Side-chain edits in a minibinder against an Aha1-like domain protein

The target is a protein from Pseudomonadota that contains an Activator of Hsp90 ATPase homologue 1/2-like C-terminal domain. Its binding site combines strands rich in aromatic residues and methionine, a helical stretch near the C-terminus, and surrounding loops with many nonpolar side chains.

Target sequence: MSEKRSAPFVIERTFSAPRALVYAALTEARHLSQWMAPAGMEITQCKVDARVGGTFHYAMKARGFAAAPTMWGKWTFRELEAPRRLVAVVQFSDADGGVTRHPLAPQWPLLTLSTTTLGEAPGGTLMQVEWRALDANAGEQATFDASHAAMTMGWRATMDVLDGYLQQHK

Starting 73-residue minibinder: MLEVYYDEEKGYIVYIETEDGESEYEFSDFPSLIFFLAMLAMFGDEEISEEAKEALKELATPSEIAGYIAAKL

A model of the two together, with the target as the first chain:
């Protein structure tokens, strides 16, 4: 009996903006620092070295608090083919760029692989994203798989922000 | 003090009152609300952190919280 393989998380969205702009919004600090933060948060550190083996390392914190909480995340670029393809390892991070676990889900995989492709669509760009766990044990894979619906809702909310940002900058 | 409620015009509201004043945060979608509460739960001061944890328990399952937070990376 062959072992069952879990499906990756797959999602897509069309933007009314040219591929070059969408790609720049995903790879340049001047863009990422403006749209990446969720509502109520602000980007406080944003360093991008957009090359294979380079990283996007960022911090965000809640607006309006004297002792605002800080979260760190990091992408490590594996493939960059402007303007059509971006592959990155995605992780929670500490301030030094080290890997850290999901702060509220201890069995979330330490590393995930994000594959983004940008294709042509009428009047814009079709973005397709695949996410999969990397080197996950059975518990980590199960945690990732159980979260697909929430990941869909969260990703769509983030892409609504990106869409608004792109409308202002095209 | 931390309160979470829904307003038909503003969407989800997180109201926070401390000795230093008050703050109000508006969220147009549920995942963004959960993400913000999670940040407060993990990194807020002791009182706000505990209240945020209580709010999260009422609003979302552990797997929902895991996915909403991870989706913001």

All structures and binding effects described here are inferred by computation, not observed in experiments.

In the starting design, binder strands 2 and 3 lie against target F65, and binder helix 1 covers target M41, M60 and M71. Binder helix 3 and the end of the chain reach target F92, H102 and W108 and run along the target helix from S147 to T158. Each mutant is made from and compared with the template, the best design so far, which at first is the starting design.

The D20E mutant shows essentially unchanged predicted binding to the target. Binder position 20 sits in a loop, where neither aspartate nor glutamate makes lasting contact with the target. The edit keeps the negative charge and adds only a methylene, so it probably changes little at the interface. It is not kept.

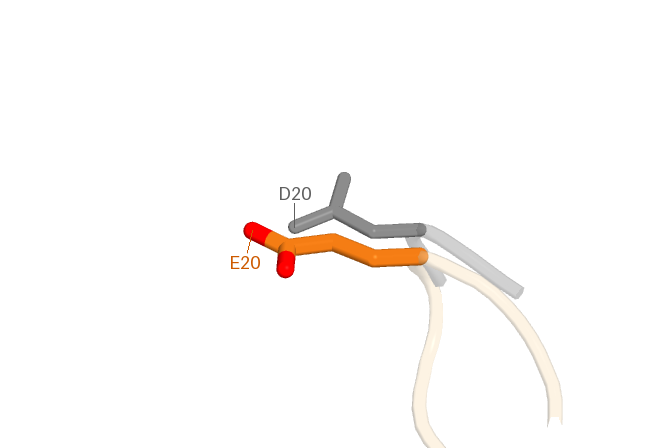
The binder's D20E edit, with the old side chain in gray and the new one in orange; target residues, blue in close-ups, are too distant to be drawn. Dashes in these pictures mark polar contacts in a single prediction; some don't hold up in repeat predictions, and the text doesn't count them.

Within the binder, the I69L change does not appreciably alter its computed affinity for the target. On helix 3, binder I69 rests against target F92, H102 and L104. Leucine keeps the contact with target H102 and trades the others for target P103. A nonpolar side chain of the same volume appears to serve equally well despite its different branching. The template retains I69.

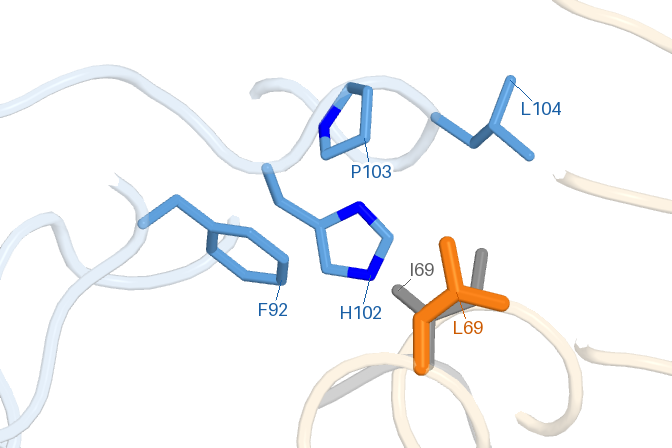
The binder's I69L edit, with target F92, H102, P103 and L104.

The A70L mutant is predicted to bind the target far worse. Binder A70, on helix 3, touches target W108, and leucine extends to target W131 and M151 as well. The rest of the helix changes partners: binder E64, A66 and A71 gain contacts with target A150, W108 and W155, respectively. Meanwhile, binder I65 and I69 leave target L104, and the backbone of binder A66 loses its hydrogen bond to target H102. The larger side chain probably fits only by shifting the helix, at a cost that the new contacts do not repay. The edit is discarded.

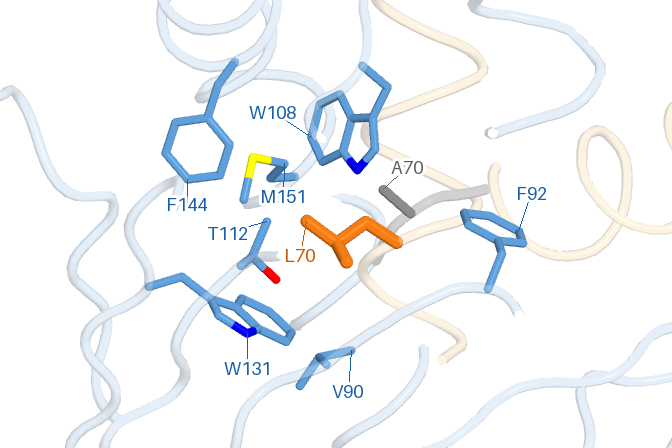
The binder's A70L edit, with nearby target residues including F92, W108, W131 and M151.

E64L is expected to leave the binder holding the target far less tightly. Binder E64, near the start of helix 3, only grazes target A150, and the mutant cannot be placed on the target with confidence. So slight an original contact does not explain so large an effect. The template keeps the glutamate.

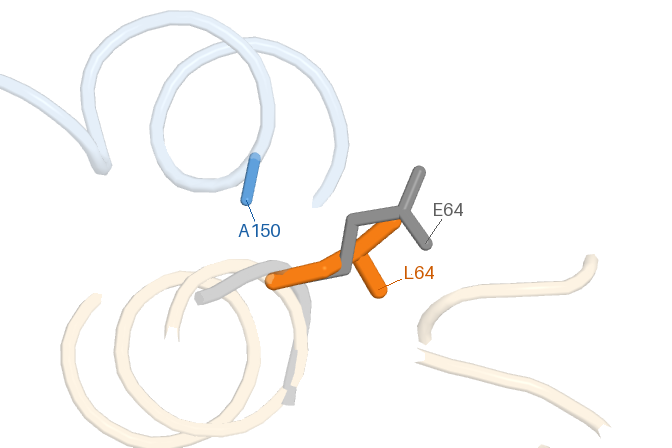
The binder's E64L edit, with target A150.

Introducing L73V is predicted to leave binding about intact. Binder L73, the last residue of the chain, lies against target V90, Q91 and F92, and its backbone hydrogen-bonds to target W75. The shorter valine keeps the contact with target F92 and the backbone bond, loses target V90 and Q91, and adds a backbone hydrogen bond to target Y58. This gain may offset the reduced packing. L73 stays in the template.

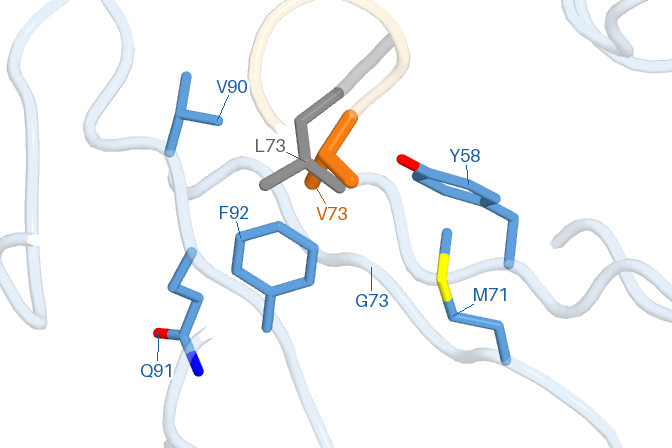
The binder's L73V edit, with nearby target residues including Y58, V90, Q91 and F92.

As modelled, S23F makes the binder bind the target about as well as before. Binder S23, on strand 3, brushes target G64, whereas phenylalanine settles against target F65. Aromatic rings generally pair favorably, but this contact brings no clear predicted benefit on the present template, which stays as it is.

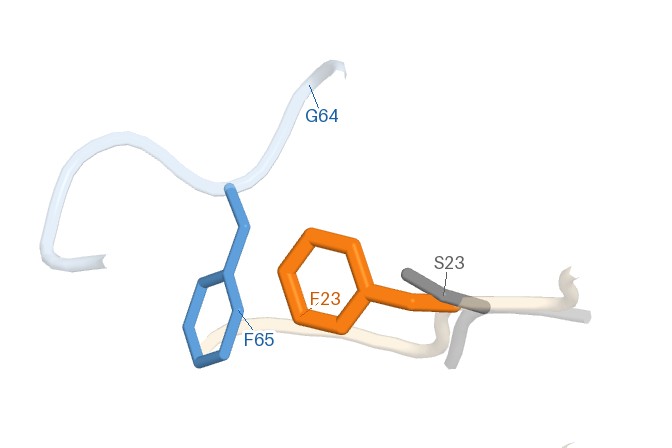
The binder's S23F edit, with target G64 and F65.

The K72H mutant shows about the same predicted binding as the template. At the end of helix 3, binder K72 leans on target P38 and hydrogen-bonds to target T158. Histidine reproduces both interactions, which suggests that a full positive charge is not essential here. The edit is not carried forward.

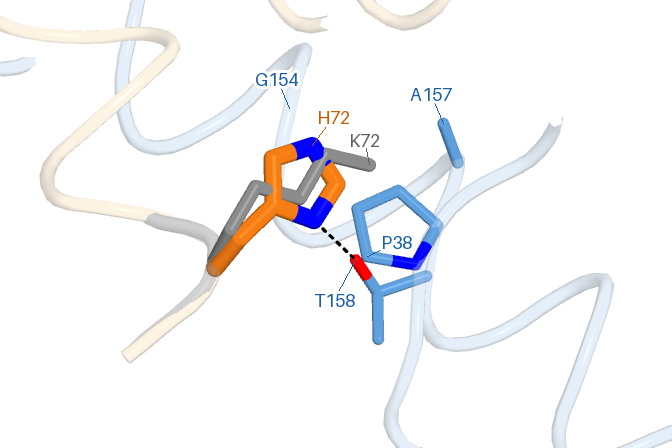
The binder's K72H edit, with target P38, G154, A157 and T158.

Within the binder, the M39Q change greatly increases its predicted affinity for the target. Binder M39, on helix 1, sits against target M41 and M71. Glutamine has a similar reach and preserves that packing, while its amide adds a hydrogen bond to target H102. Nearby, binder A41 gains contact with target L104, and binder M42 with target P69 and H102. On helix 3, binder I65 loses target L104, and the backbone of binder A66 gives up its own bond to target H102. The likely benefit is that helix 1 now supplies the histidine's polar partner and fits more closely against the surrounding loops. The M39Q mutant becomes the template.

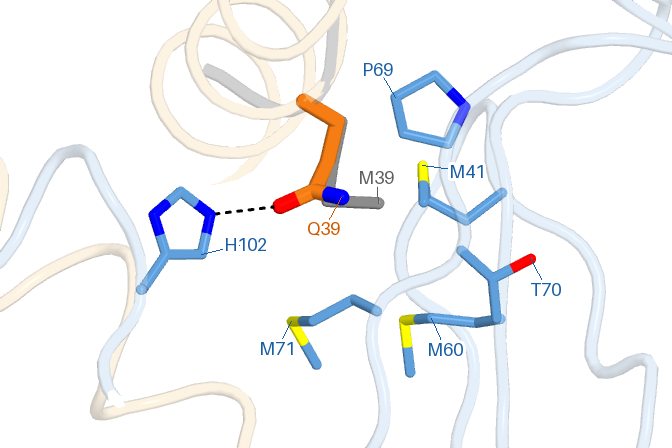
The binder's M39Q edit, with nearby target residues including M41, M71 and H102.

The P31A mutant is expected to bind the target about equally well. Binder P31, early in helix 1, meets target M153 and G154, which the smaller alanine scarcely reaches. Elsewhere, binder F43 picks up target A67. Either the proline's packing contributes little or the new contact compensates for it. The template keeps P31.

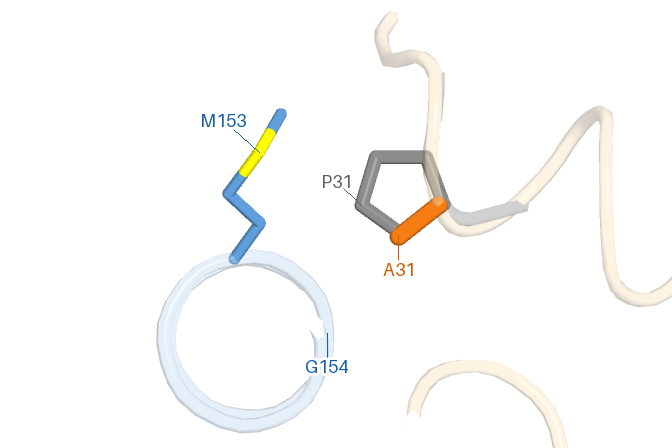
The binder's P31A edit, with target M153 and G154.

By prediction, F36H leaves the binder bound far less tightly. On helix 1, the ring of binder F36 lies over target G40 and A62, small residues that let a flat side chain approach the backbone. Histidine contacts target F65 instead. Losses extend along the helix, as binder Q39, A41 and M42 part from target M41, L104 and P69, respectively. The smaller, more polar ring probably suits this patch poorly and fails to hold helix 1 in place. The edit is rejected.

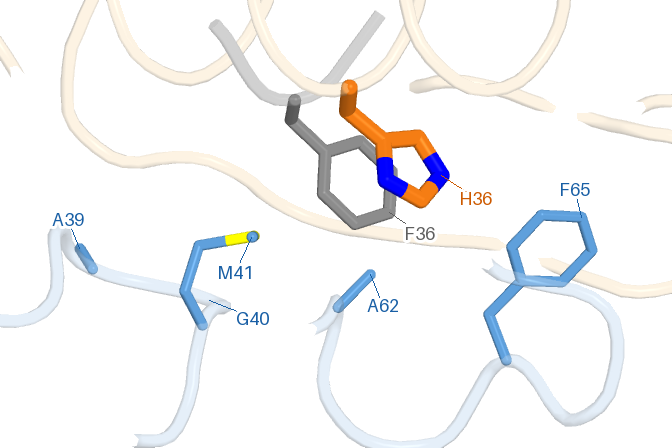
The binder's F36H edit, with target A39, G40, M41, A62 and F65.

Introducing M42L leaves computed binding essentially intact. Binder M42, at the end of helix 1, touches target P69, H102 and P103, and leucine touches the same residues. These rings seem to accept a branched aliphatic side chain as readily as a flexible thioether. The template is unchanged.

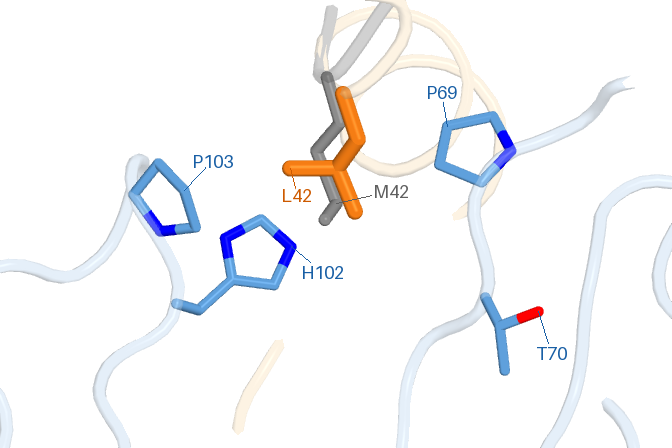
The binder's M42L edit, with target P69, T70, H102 and P103.

F43I makes little difference to how well the binder is predicted to bind. Binder F43, in the loop after helix 1, contacts target P69. Isoleucine instead meets F65, A67 and A68 on the same target loop, and binder A41 loses target L104. One set of nonpolar contacts apparently substitutes for another, and F43 is retained.

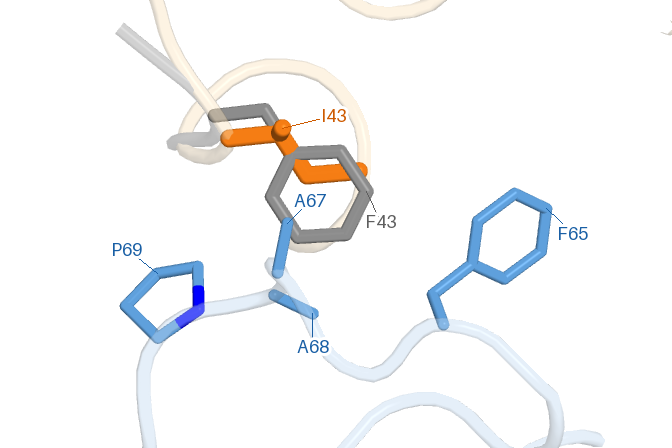
The binder's F43I edit, with target F65, A67, A68 and P69.

The A71W mutant shows sharply reduced predicted binding. Binder A71, on helix 3, faces target G154, an alanine-glycine pairing of the kind that lets helices pack closely. Tryptophan also reaches target P38 and T158, and binder M42 and I65 gain target L104. However, the hydrogen bonds from binder Q39 to target H102 and from binder Y25 to the backbone of target R63 disappear, and binder F36 leaves target G40. Such widespread losses suggest that the bulky indole pushes the binder out of position. The template keeps A71.

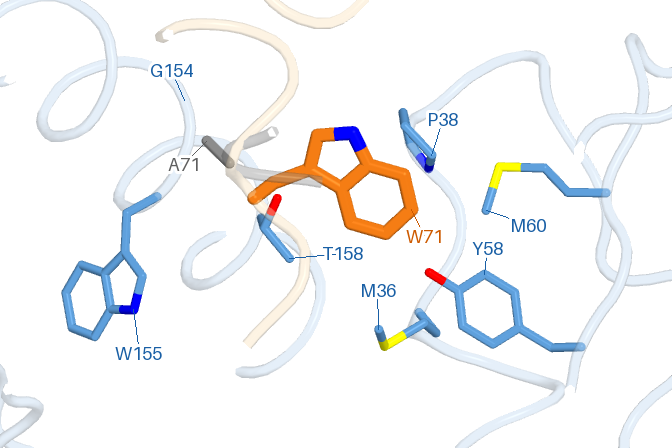
The binder's A71W edit, with nearby target residues including P38, G154, W155 and T158.

Within the binder, the I69Y change greatly decreases its modelled affinity for the target. Tyrosine keeps the isoleucine's contacts with target F92 and H102, exchanges target L104 for M71, and hydrogen-bonds to target H102. Binder Q39 loses its bond to that histidine, and binder A41 and A66 lose target L104 and A105, respectively. Binder A70 does gain target W131, and binder A71 a backbone hydrogen bond to target T158. Since leucine is tolerated here on the earlier template, the probable cause is the tyrosine's bulk, together with a hydroxyl that competes with binder Q39. The edit is dropped.

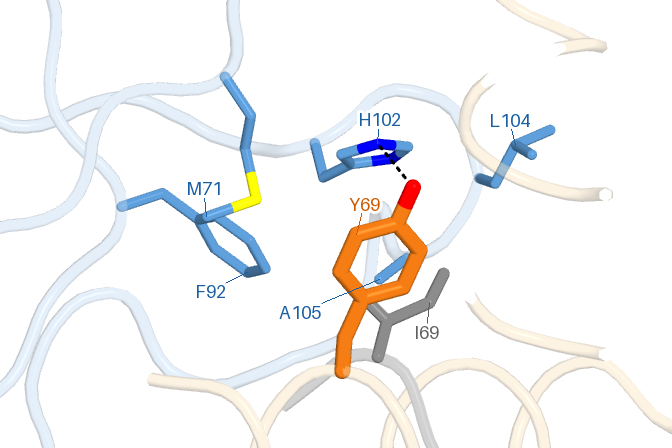
The binder's I69Y edit, with target M71, F92, H102, L104 and A105.

The S23F mutant, now made on the template carrying M39Q, is predicted to bind the target better. Here binder S23 has no persistent target contact, whereas phenylalanine lies against both target G64 and F65. Farther along strand 3, binder F27 gains target G40. The same edit is neutral on the starting design, so M39Q may seat the binder in a way that lets the ring cover this loop more fully. The S23F/M39Q mutant becomes the template.

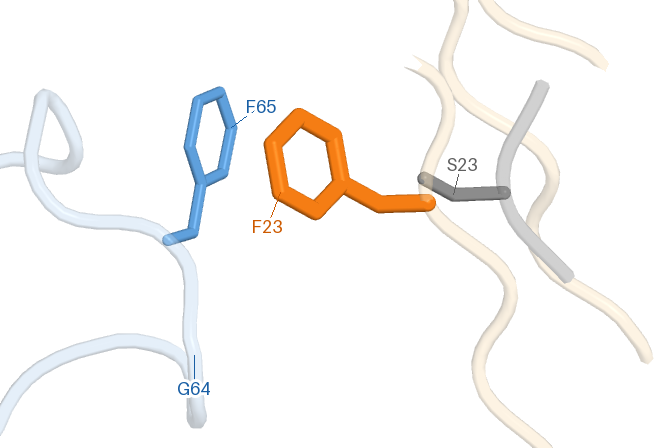
The binder's S23F edit on the M39Q template, with target G64 and F65.

M42L, repeated on this template, is expected to leave the binder holding the target about as tightly. Leucine again matches the methionine's contacts with target P69, H102 and P103, supporting the view that either nonpolar side chain suits this position. The edit is not adopted.

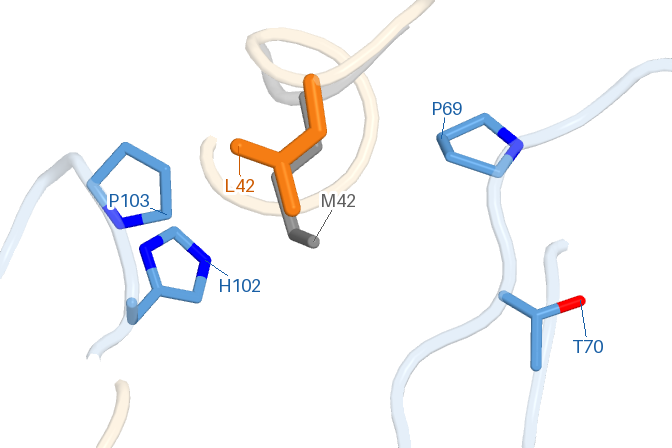
The binder's M42L edit on the S23F/M39Q template, with target P69, T70, H102 and P103.

The best design overall is S23F/M39Q. It is predicted to bind far better than the starting design, and its interface is modelled with confidence.

Final sequence: MLEVYYDEEKGYIVYIETEDGEFEYEFSDFPSLIFFLAQLAMFGDEEISEEAKEALKELATPSEIAGYIAAKL

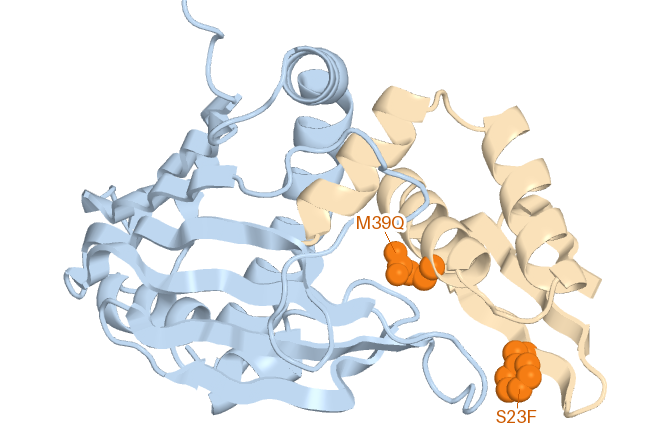
The whole final complex, with the target in pale blue, the binder in pale orange, and the side chains of binder F23 and Q39 as orange spheres.

Taken together, the predictions favor a largely nonpolar interface with well-placed hydrogen bonds. On binder helix 1, they favor glutamine at position 39, which lies against target M41 and M71 while bonding to target H102, and phenylalanine at position 36, over target G40 and A62. With that glutamine present, phenylalanine at binder position 23 adds useful cover over target G64 and F65. Binder F35, against the target's methionine cluster, and binder Y25, bonded to the backbone of target R63, also appear to support the interface, although no mutant tests them.

On binder helix 3, the predictions favor a medium aliphatic side chain at position 69, small residues at 70 and 71, and glutamate over leucine at 64. They allow latitude at binder positions 20, 31, 42, 43, 72 and 73, at least for the edits tried. They disfavor histidine at binder position 36 and added bulk at 69, 70 or 71, where new contacts come at the expense of existing ones, including the binder's established hydrogen bond to target H102.